# Nanobody mutations against TonB

The target is protein TonB from Sphingomonadales.

Target sequence: MEGWPHKIAIAAVLAFGFGGAAQASDWKSTVTRLIAAQHSYPRSAQVRGDEGTARVRISVDAGGKITGVELVEPTASQILNREAMRIPQKIGTVPPPPGGPTKLVIPIVWKLT

Starting nanobody, numbered sequentially rather than by an antibody scheme: QLQLVESGGGLVQAGGSLRLSCTASGFRSWMGWFRQGPGKEREFVASIYVALDRTYYADSVKGRFTISRDNAKNTLYLQMNSLKSEDTAVYYCAAADAIGNVPLRRPEDYSYWGKGTRVTVSS

In silico complex, binder last:
Amino acid sequence: MEGWPHKIAIAAVLAFGFGGAAQASDWKSTVTRLIAAQHSYPRSAQVRGDEGTARVRISVDAGGKITGVELVEPTASQILNREAMRIPQKIGTVPPPPGGPTKLVIPIVWKLT
Amino acid sequence: QLQLVESGGGLVQAGGSLRLSCTASGFRSWMGWFRQGPGKEREFVASIYVALDRTYYADSVKGRFTISRDNAKNTLYLQMNSLKSEDTAVYYCAAADAIGNVPLRRPEDYSYWGKGTRVTVSS
Repeated sequence: MEGWPHKIAIAAVLAFGFGGAAQASDWKSTVTRLIAAQHSYPRSAQVRGDEGTARVRISVDAGGKITGVELVEPTASQILNREAMRIPQKIGTVPPPPGGPTKLVIPIVWKLT
Repeated sequence: QLQLVESGGGLVQAGGSLRLSCTASGFRSWMGWFRQGPGKEREFVASIYVALDRTYYADSVKGRFTISRDNAKNTLYLQMNSLKSEDTAVYYCAAADAIGNVPLRRPEDYSYWGKGTRVTVSS
């Protein structure tokens, strides 16, 4: 059965390896890790000195498809806001949520060092 | 819904070692340890950015404390060596959902907290 190419086998194993009571918390942690791996700081934003935290709401259907991305708290930077919307879309599909369709809010941070 | 439960605190002599544990119902993007000494505000001790397995430490504990985790047990550890009386505090496990390019070091950056475990270092 073909599911997720590279990460779905790991996520499915982790979900099955945990006790049933922890599955929803485990799912959120897995999705957050997948989205974190896509974080990038656009060079145009870095050159301009743009920083901030965006909060995005991600909608996931029963099969794990990301069906919506909403920018619920923008930064002052349109470049960073566009990237905040793109980060979840780069994944497209995550492991199926154990409780059916769901939404989660993820804060995404960009800071110059 | 995230539950964080610390254990392993106790009384230890200066120069000694102690390992704290934090059992979590699931890891989040950031897992960390904070502490609060008598009459003081909660301060950063150490954190791990779970997605990239990157660790960060307060200057006061660098070289003496080590943060680590066991994914199979959903357990975060703080190994504390060469303990000093200044390390006496209630130690808290914390978690945060933010993703980004910088370490989260402030208590305000963390949304989930355990109840704490007390560490007392005697002279």

All structures and outcomes here come from computational predictions of the interface, not from measurements.

## 1. R28→E and I99→A

Q: With the starting nanobody as the template, what do R28→E and I99→A do?

A: They are predicted to weaken binding. The binder's R28 only grazes the target, but I99 packs against target I35, A36, I106 and I108 and forms backbone hydrogen bonds with P107 and V109. The mutant cannot be placed reliably; alanine probably underfills this hydrophobic patch.

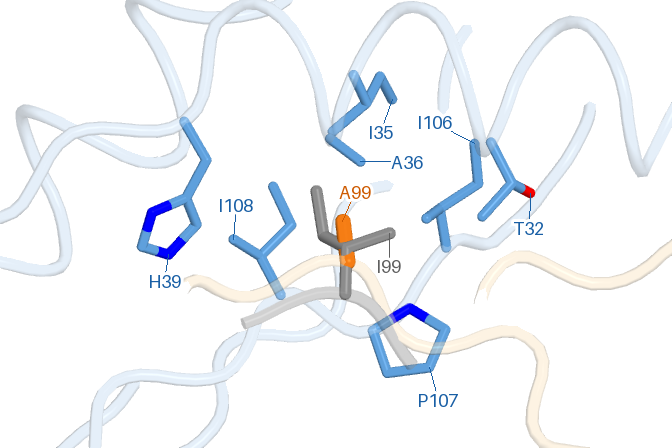
I99→A near target I35, A36, I106 and I108, with the old side chain gray, the new one orange and target residues blue. Each close-up shows one of several predicted models, with close polar atoms joined by dashes; the discussion ignores those that don't recur across predictions.

## 2. A51→D and D97→G

Q: How does the template respond to A51→D with D97→G?

A: Predicted binding weakens sharply. In the template, A51 rests on target R33, and D97 brushes target T32, I106 and P107. Aspartate at 51 might seem a natural partner for R33, but no dependable pose emerges to support that pairing.

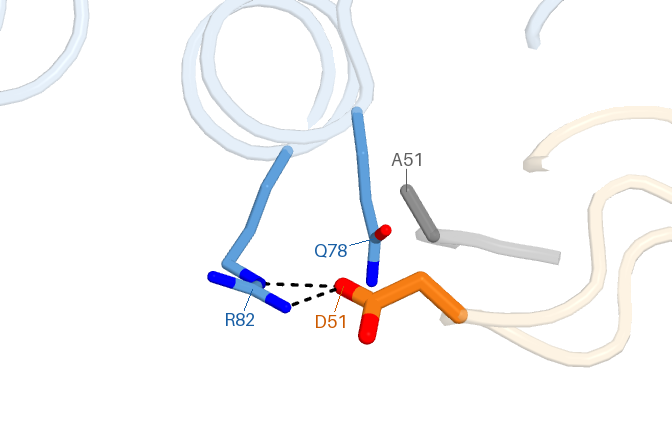
A51→D with target Q78 and R82, the template overlaid on the mutant's pose.

## 3. A51→Y and A98→Y

Q: What happens with two aromatic substitutions, A51→Y and A98→Y?

A: Binding is predicted to weaken. The alanines sit against target R33 and P107, respectively. Tyrosine may be too bulky at either site, though the mutant's placement is too uncertain to show a clash.

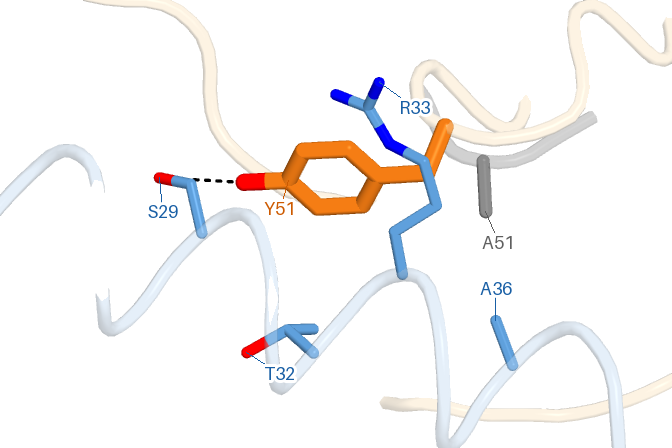
A51→Y beside target S29, T32, R33 and A36.

## 4. Y49→I and V50→T

Q: What follows from Y49→I together with V50→T?

A: The pair weakens computed binding. Binder Y49 and V50 only skim target A36 and R33, respectively, and the mutant has no trustworthy pose. Such light contacts do not explain the loss.

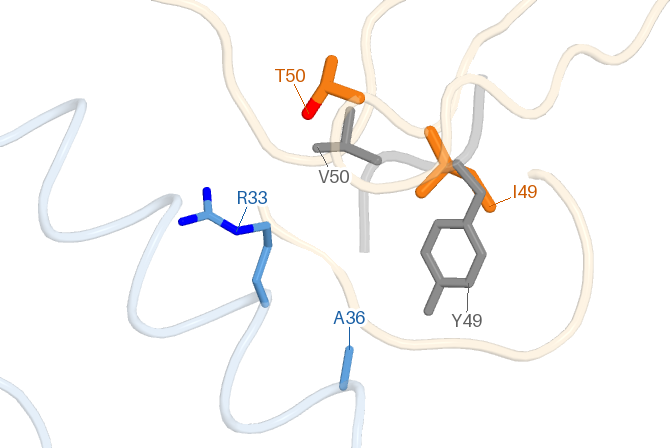
Y49→I and V50→T with target R33 and A36.

## 5. S29→G and Y49→V

Q: How does a binder carrying S29→G and Y49→V fare?

A: Weaker binding is predicted. The template's S29 lightly touches target T32, as Y49 does target A36. The new contacts are uncertain, but glycine might loosen the loop, or the tyrosine ring might support the binder's shape.

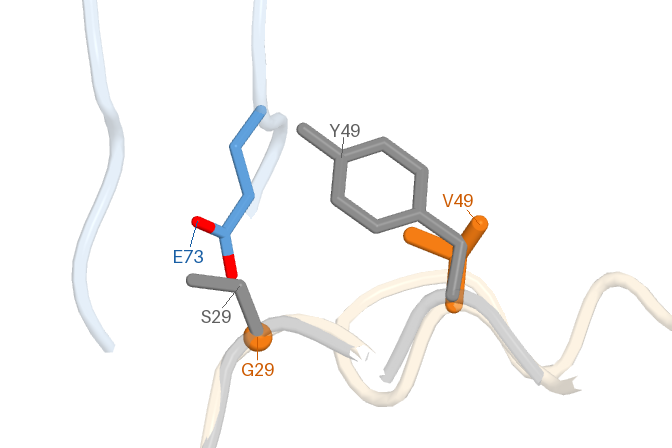
S29→G and Y49→V with target E73, the template superposed on the mutant's pose.

## 6. V50→N and I99→T

Q: What is the effect of the polar substitutions V50→N and I99→T?

A: They are predicted to weaken binding greatly. Binder V50 scarcely meets target R33, whereas I99 lies between the target's helix and strand. No reliable complex is found; threonine's hydroxyl plausibly suits those nonpolar surroundings poorly.

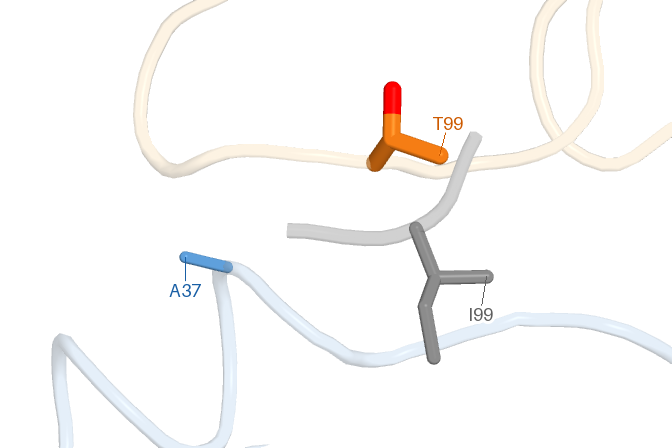
I99→T with target A37, the template laid over the mutant's pose.

## 7. I99→L and N101→W

Q: What comes of combining I99→L with N101→W?

A: Modelled binding becomes much weaker. The template's N101 packs against target H39 and Y41 and hydrogen-bonds to the backbone of target K111. Tryptophan may not fit there, and leucine branches differently from isoleucine. The pose is uncertain, and either mutation could be responsible.

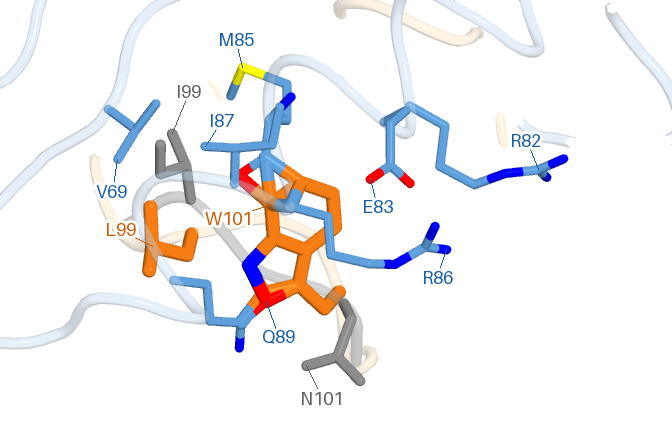
I99→L and N101→W with target residues including R82, M85 and R86, the template overlaid on the mutant's pose.

## 8. S29→T and G100→V

Q: What do S29→T and G100→V do in the binder?

A: They are predicted to strengthen binding, and this mutant becomes the template. Glancing contacts become packing: T29 against target T32, and V100 against target V109. Both new side chains are β-branched and probably fill spare room, though their contributions cannot be separated.

Elsewhere, binder L52 gains packing with target A36 and I99 with target T32, while binder R106 nears the like-charged target K111. The F27 backbone hydrogen bond to target S29 is lost, as is the packing of A51 and A98 against target R33 and P107.

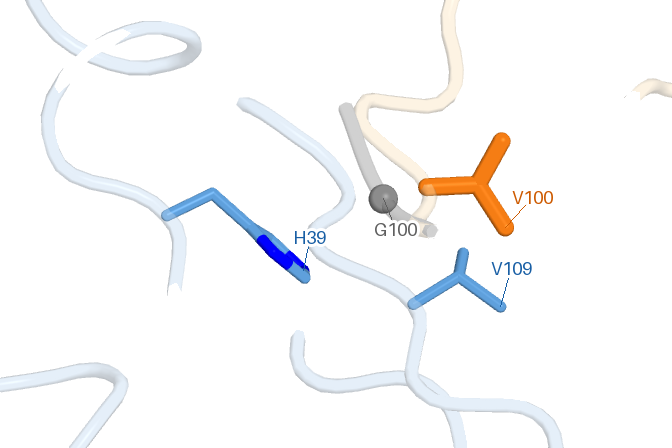
G100→V beside target H39 and V109.

## 9. A51→S and A98→G

Q: How does the new template take A51→S and A98→G?

A: Binding is expected to weaken markedly. Binder A51 now grazes target T32, R33 and A36, and A98 leans on target V109. The mutant cannot be positioned with confidence; glycine may give up that packing and make the loop floppier.

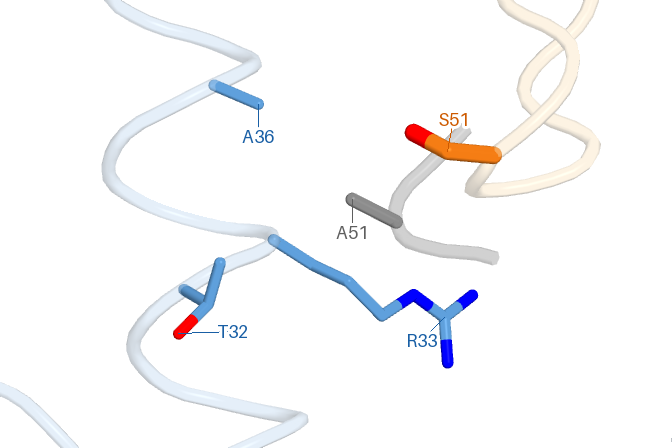
A51→S near target T32, R33 and A36.

## 10. T29→A and N101→D

Q: What results from T29→A paired with N101→D?

A: Far weaker binding is predicted, with no credible pose. Alanine probably gives up T29's packing against target T32. Aspartate resembles asparagine in shape but lacks its side-chain donor, which the hydrogen bond to target K111's backbone may need.

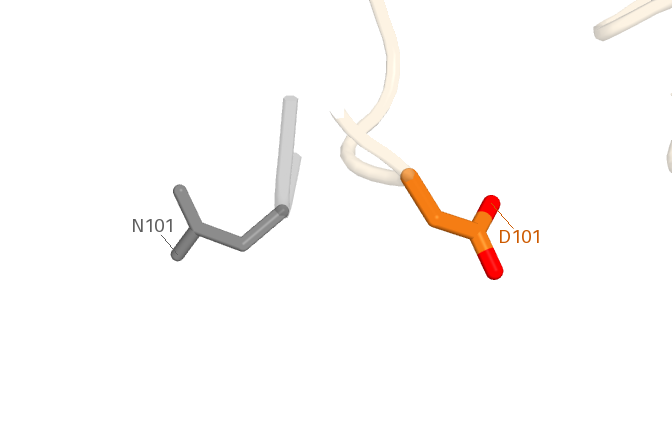
N101→D, the template overlaid on the mutant's pose, with no target residue close enough to draw.

## 11. A51→R and I99→V

Q: How do A51→R and I99→V affect the complex?

A: They substantially weaken predicted binding. The template's I99 contacts target T32, I35, A36, H39 and I106, a span valine may be too short to cover. Arginine at 51 could also repel target R33. Both ideas are tentative, since the mutant's position is unresolved.

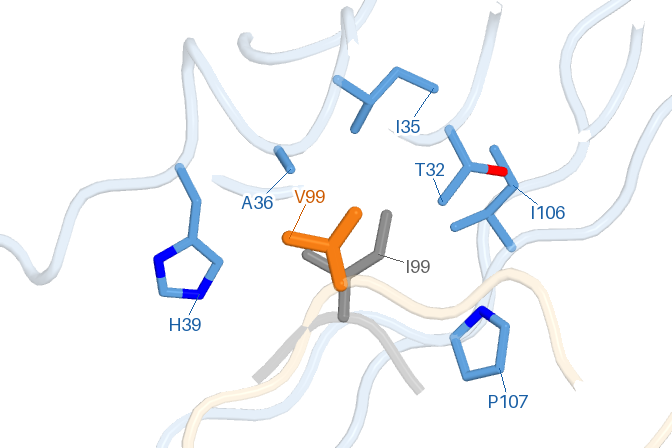
I99→V among target T32, I35, A36, H39, I106 and P107.

## 12. I99→P and V100→L

Q: What happens when I99→P accompanies V100→L?

A: Computed binding weakens steeply. The binder's I99 backbone pairs with target P107 and V109, and proline lacks the amide hydrogen such pairing uses. That is a likely cause, though the pose is unreliable and leucine could also upset V100's fit against target V109.

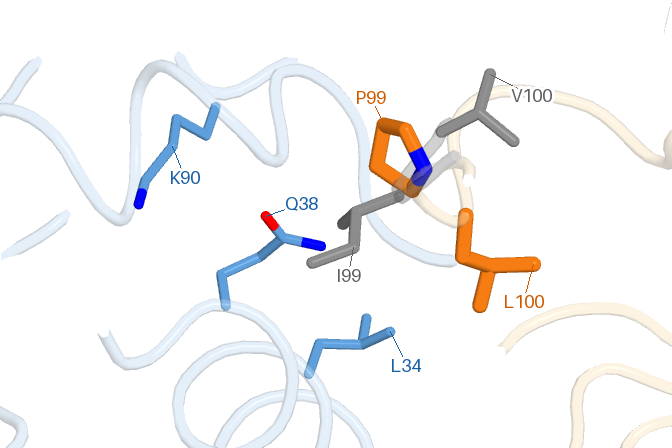
I99→P and V100→L with target L34, Q38 and K90, the template superposed on the mutant's pose.

## 13. R28→A and R106→L

Q: What does replacing two binder arginines, R28→A and R106→L, do?

A: It is predicted to strengthen binding greatly, making this mutant the template. Binder R106 lies near the positive target K111, while L106 has no lasting target contact; position 28 has none before or after. Binder F27 gains packing with target S29 and T32. Reduced repulsion and a better-seated F27 may both contribute, but neither mutation is tested alone.

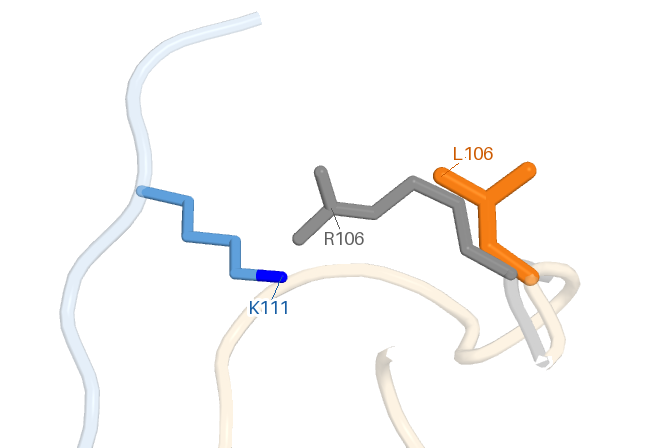
R106→L with target K111.

## 14. F27→D and D109→G

Q: How does this template fare with F27→D and D109→G?

A: Its predicted binding weakens considerably. Binder F27 lies across target K28, S29 and T32, and D109 forms a salt bridge with target K111. The mutant lacks a convincing pose, plausibly because both the ring and the bridging charge are gone.

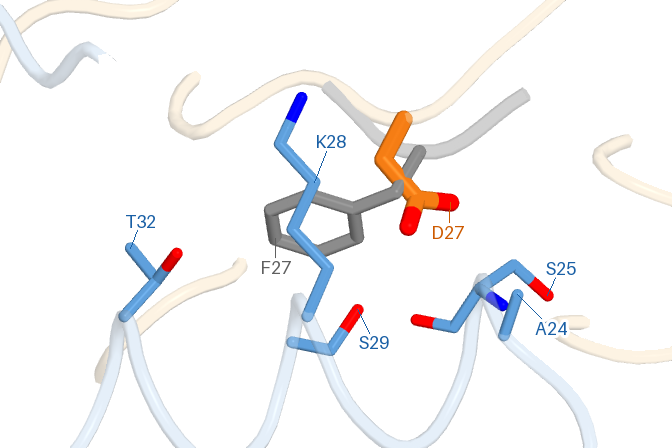
F27→D near target A24, S25, K28, S29 and T32.

## 15. N101→S and V102→I

Q: What is the outcome of N101→S with V102→I?

A: Binding is predicted to weaken by a wide margin. Binder S101 only brushes target H39, Y41, V109 and K111, losing asparagine's packing and its hydrogen bond. I102 keeps valine's contact with target K111 and adds T113, while A98 gains packing with target V109. The losses at 101 seem to outweigh these gains.

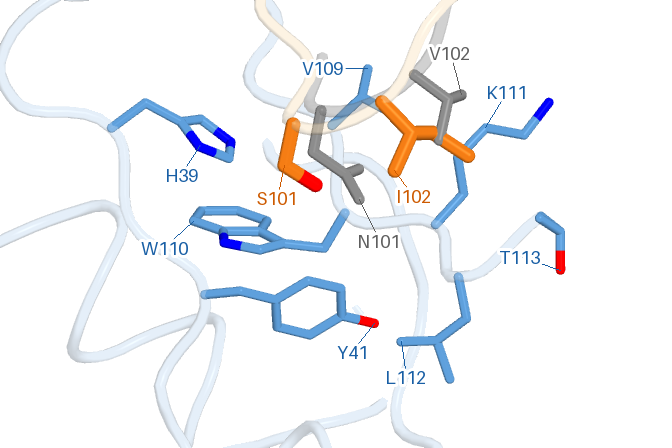
N101→S and V102→I with target residues including H39, Y41, K111 and T113.

## 16. L52→E and D97→I

Q: What do L52→E and D97→I bring?

A: The expected result is much weaker binding. Binder L52 rests on target A36, while D97 hardly reaches target P107. Glutamate is probably a poor partner for alanine's methyl group, although the mutant's contacts cannot be established.

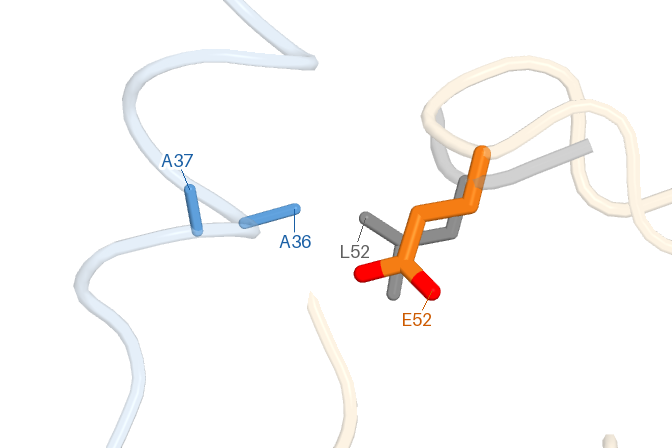
L52→E beside target A36 and A37.

## 17. I99→P and V100→P

Q: How do consecutive prolines, I99→P and V100→P, behave?

A: They severely weaken modelled binding, leaving no dependable pose. Two prolines likely distort the binder loop, disrupting I99's backbone bonds to target P107 and V109 and V100's packing beside them.

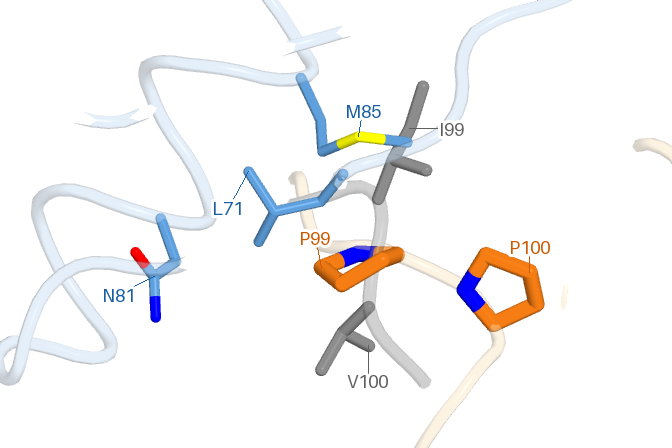
I99→P and V100→P with target L71, N81 and M85, the template laid over the mutant's pose.

## What TonB wants from a binder

The best design is mutant 13, which carries S29→T, G100→V, R28→A and R106→L. It has a confidently modelled interface and is predicted to bind far more strongly than the starting nanobody.

Final sequence: QLQLVESGGGLVQAGGSLRLSCTASGFATWMGWFRQGPGKEREFVASIYVALDRTYYADSVKGRFTISRDNAKNTLYLQMNSLKSEDTAVYYCAAADAIVNVPLRLPEDYSYWGKGTRVTVSS

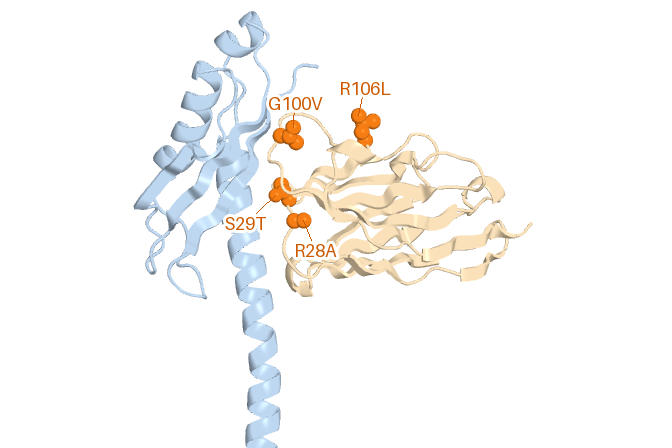
The final complex, with the target pale blue, the binder pale orange and side chains that differ from the start as orange spheres.

The predictions favor a binder loop that pairs its backbone with target P107 and V109 and sets isoleucine 99 between the target's helix and strand. Beside it, they favor valine at 100 against target V109 and asparagine at 101 against target H39, Y41 and the K111 backbone. Binder V102 packs against that lysine, and acidic D109 balances its charge. Along the target's helix, the preferred binder residues are aromatic F27, β-branched T29, small A51 and hydrophobic L52, with V50's backbone bonding to target R33.

The predictions disfavor replacing binder I99, N101 or A51, putting proline in the pairing segment, and placing positive charge near target K111. Because every mutant combines two mutations, these single-position preferences remain inferences.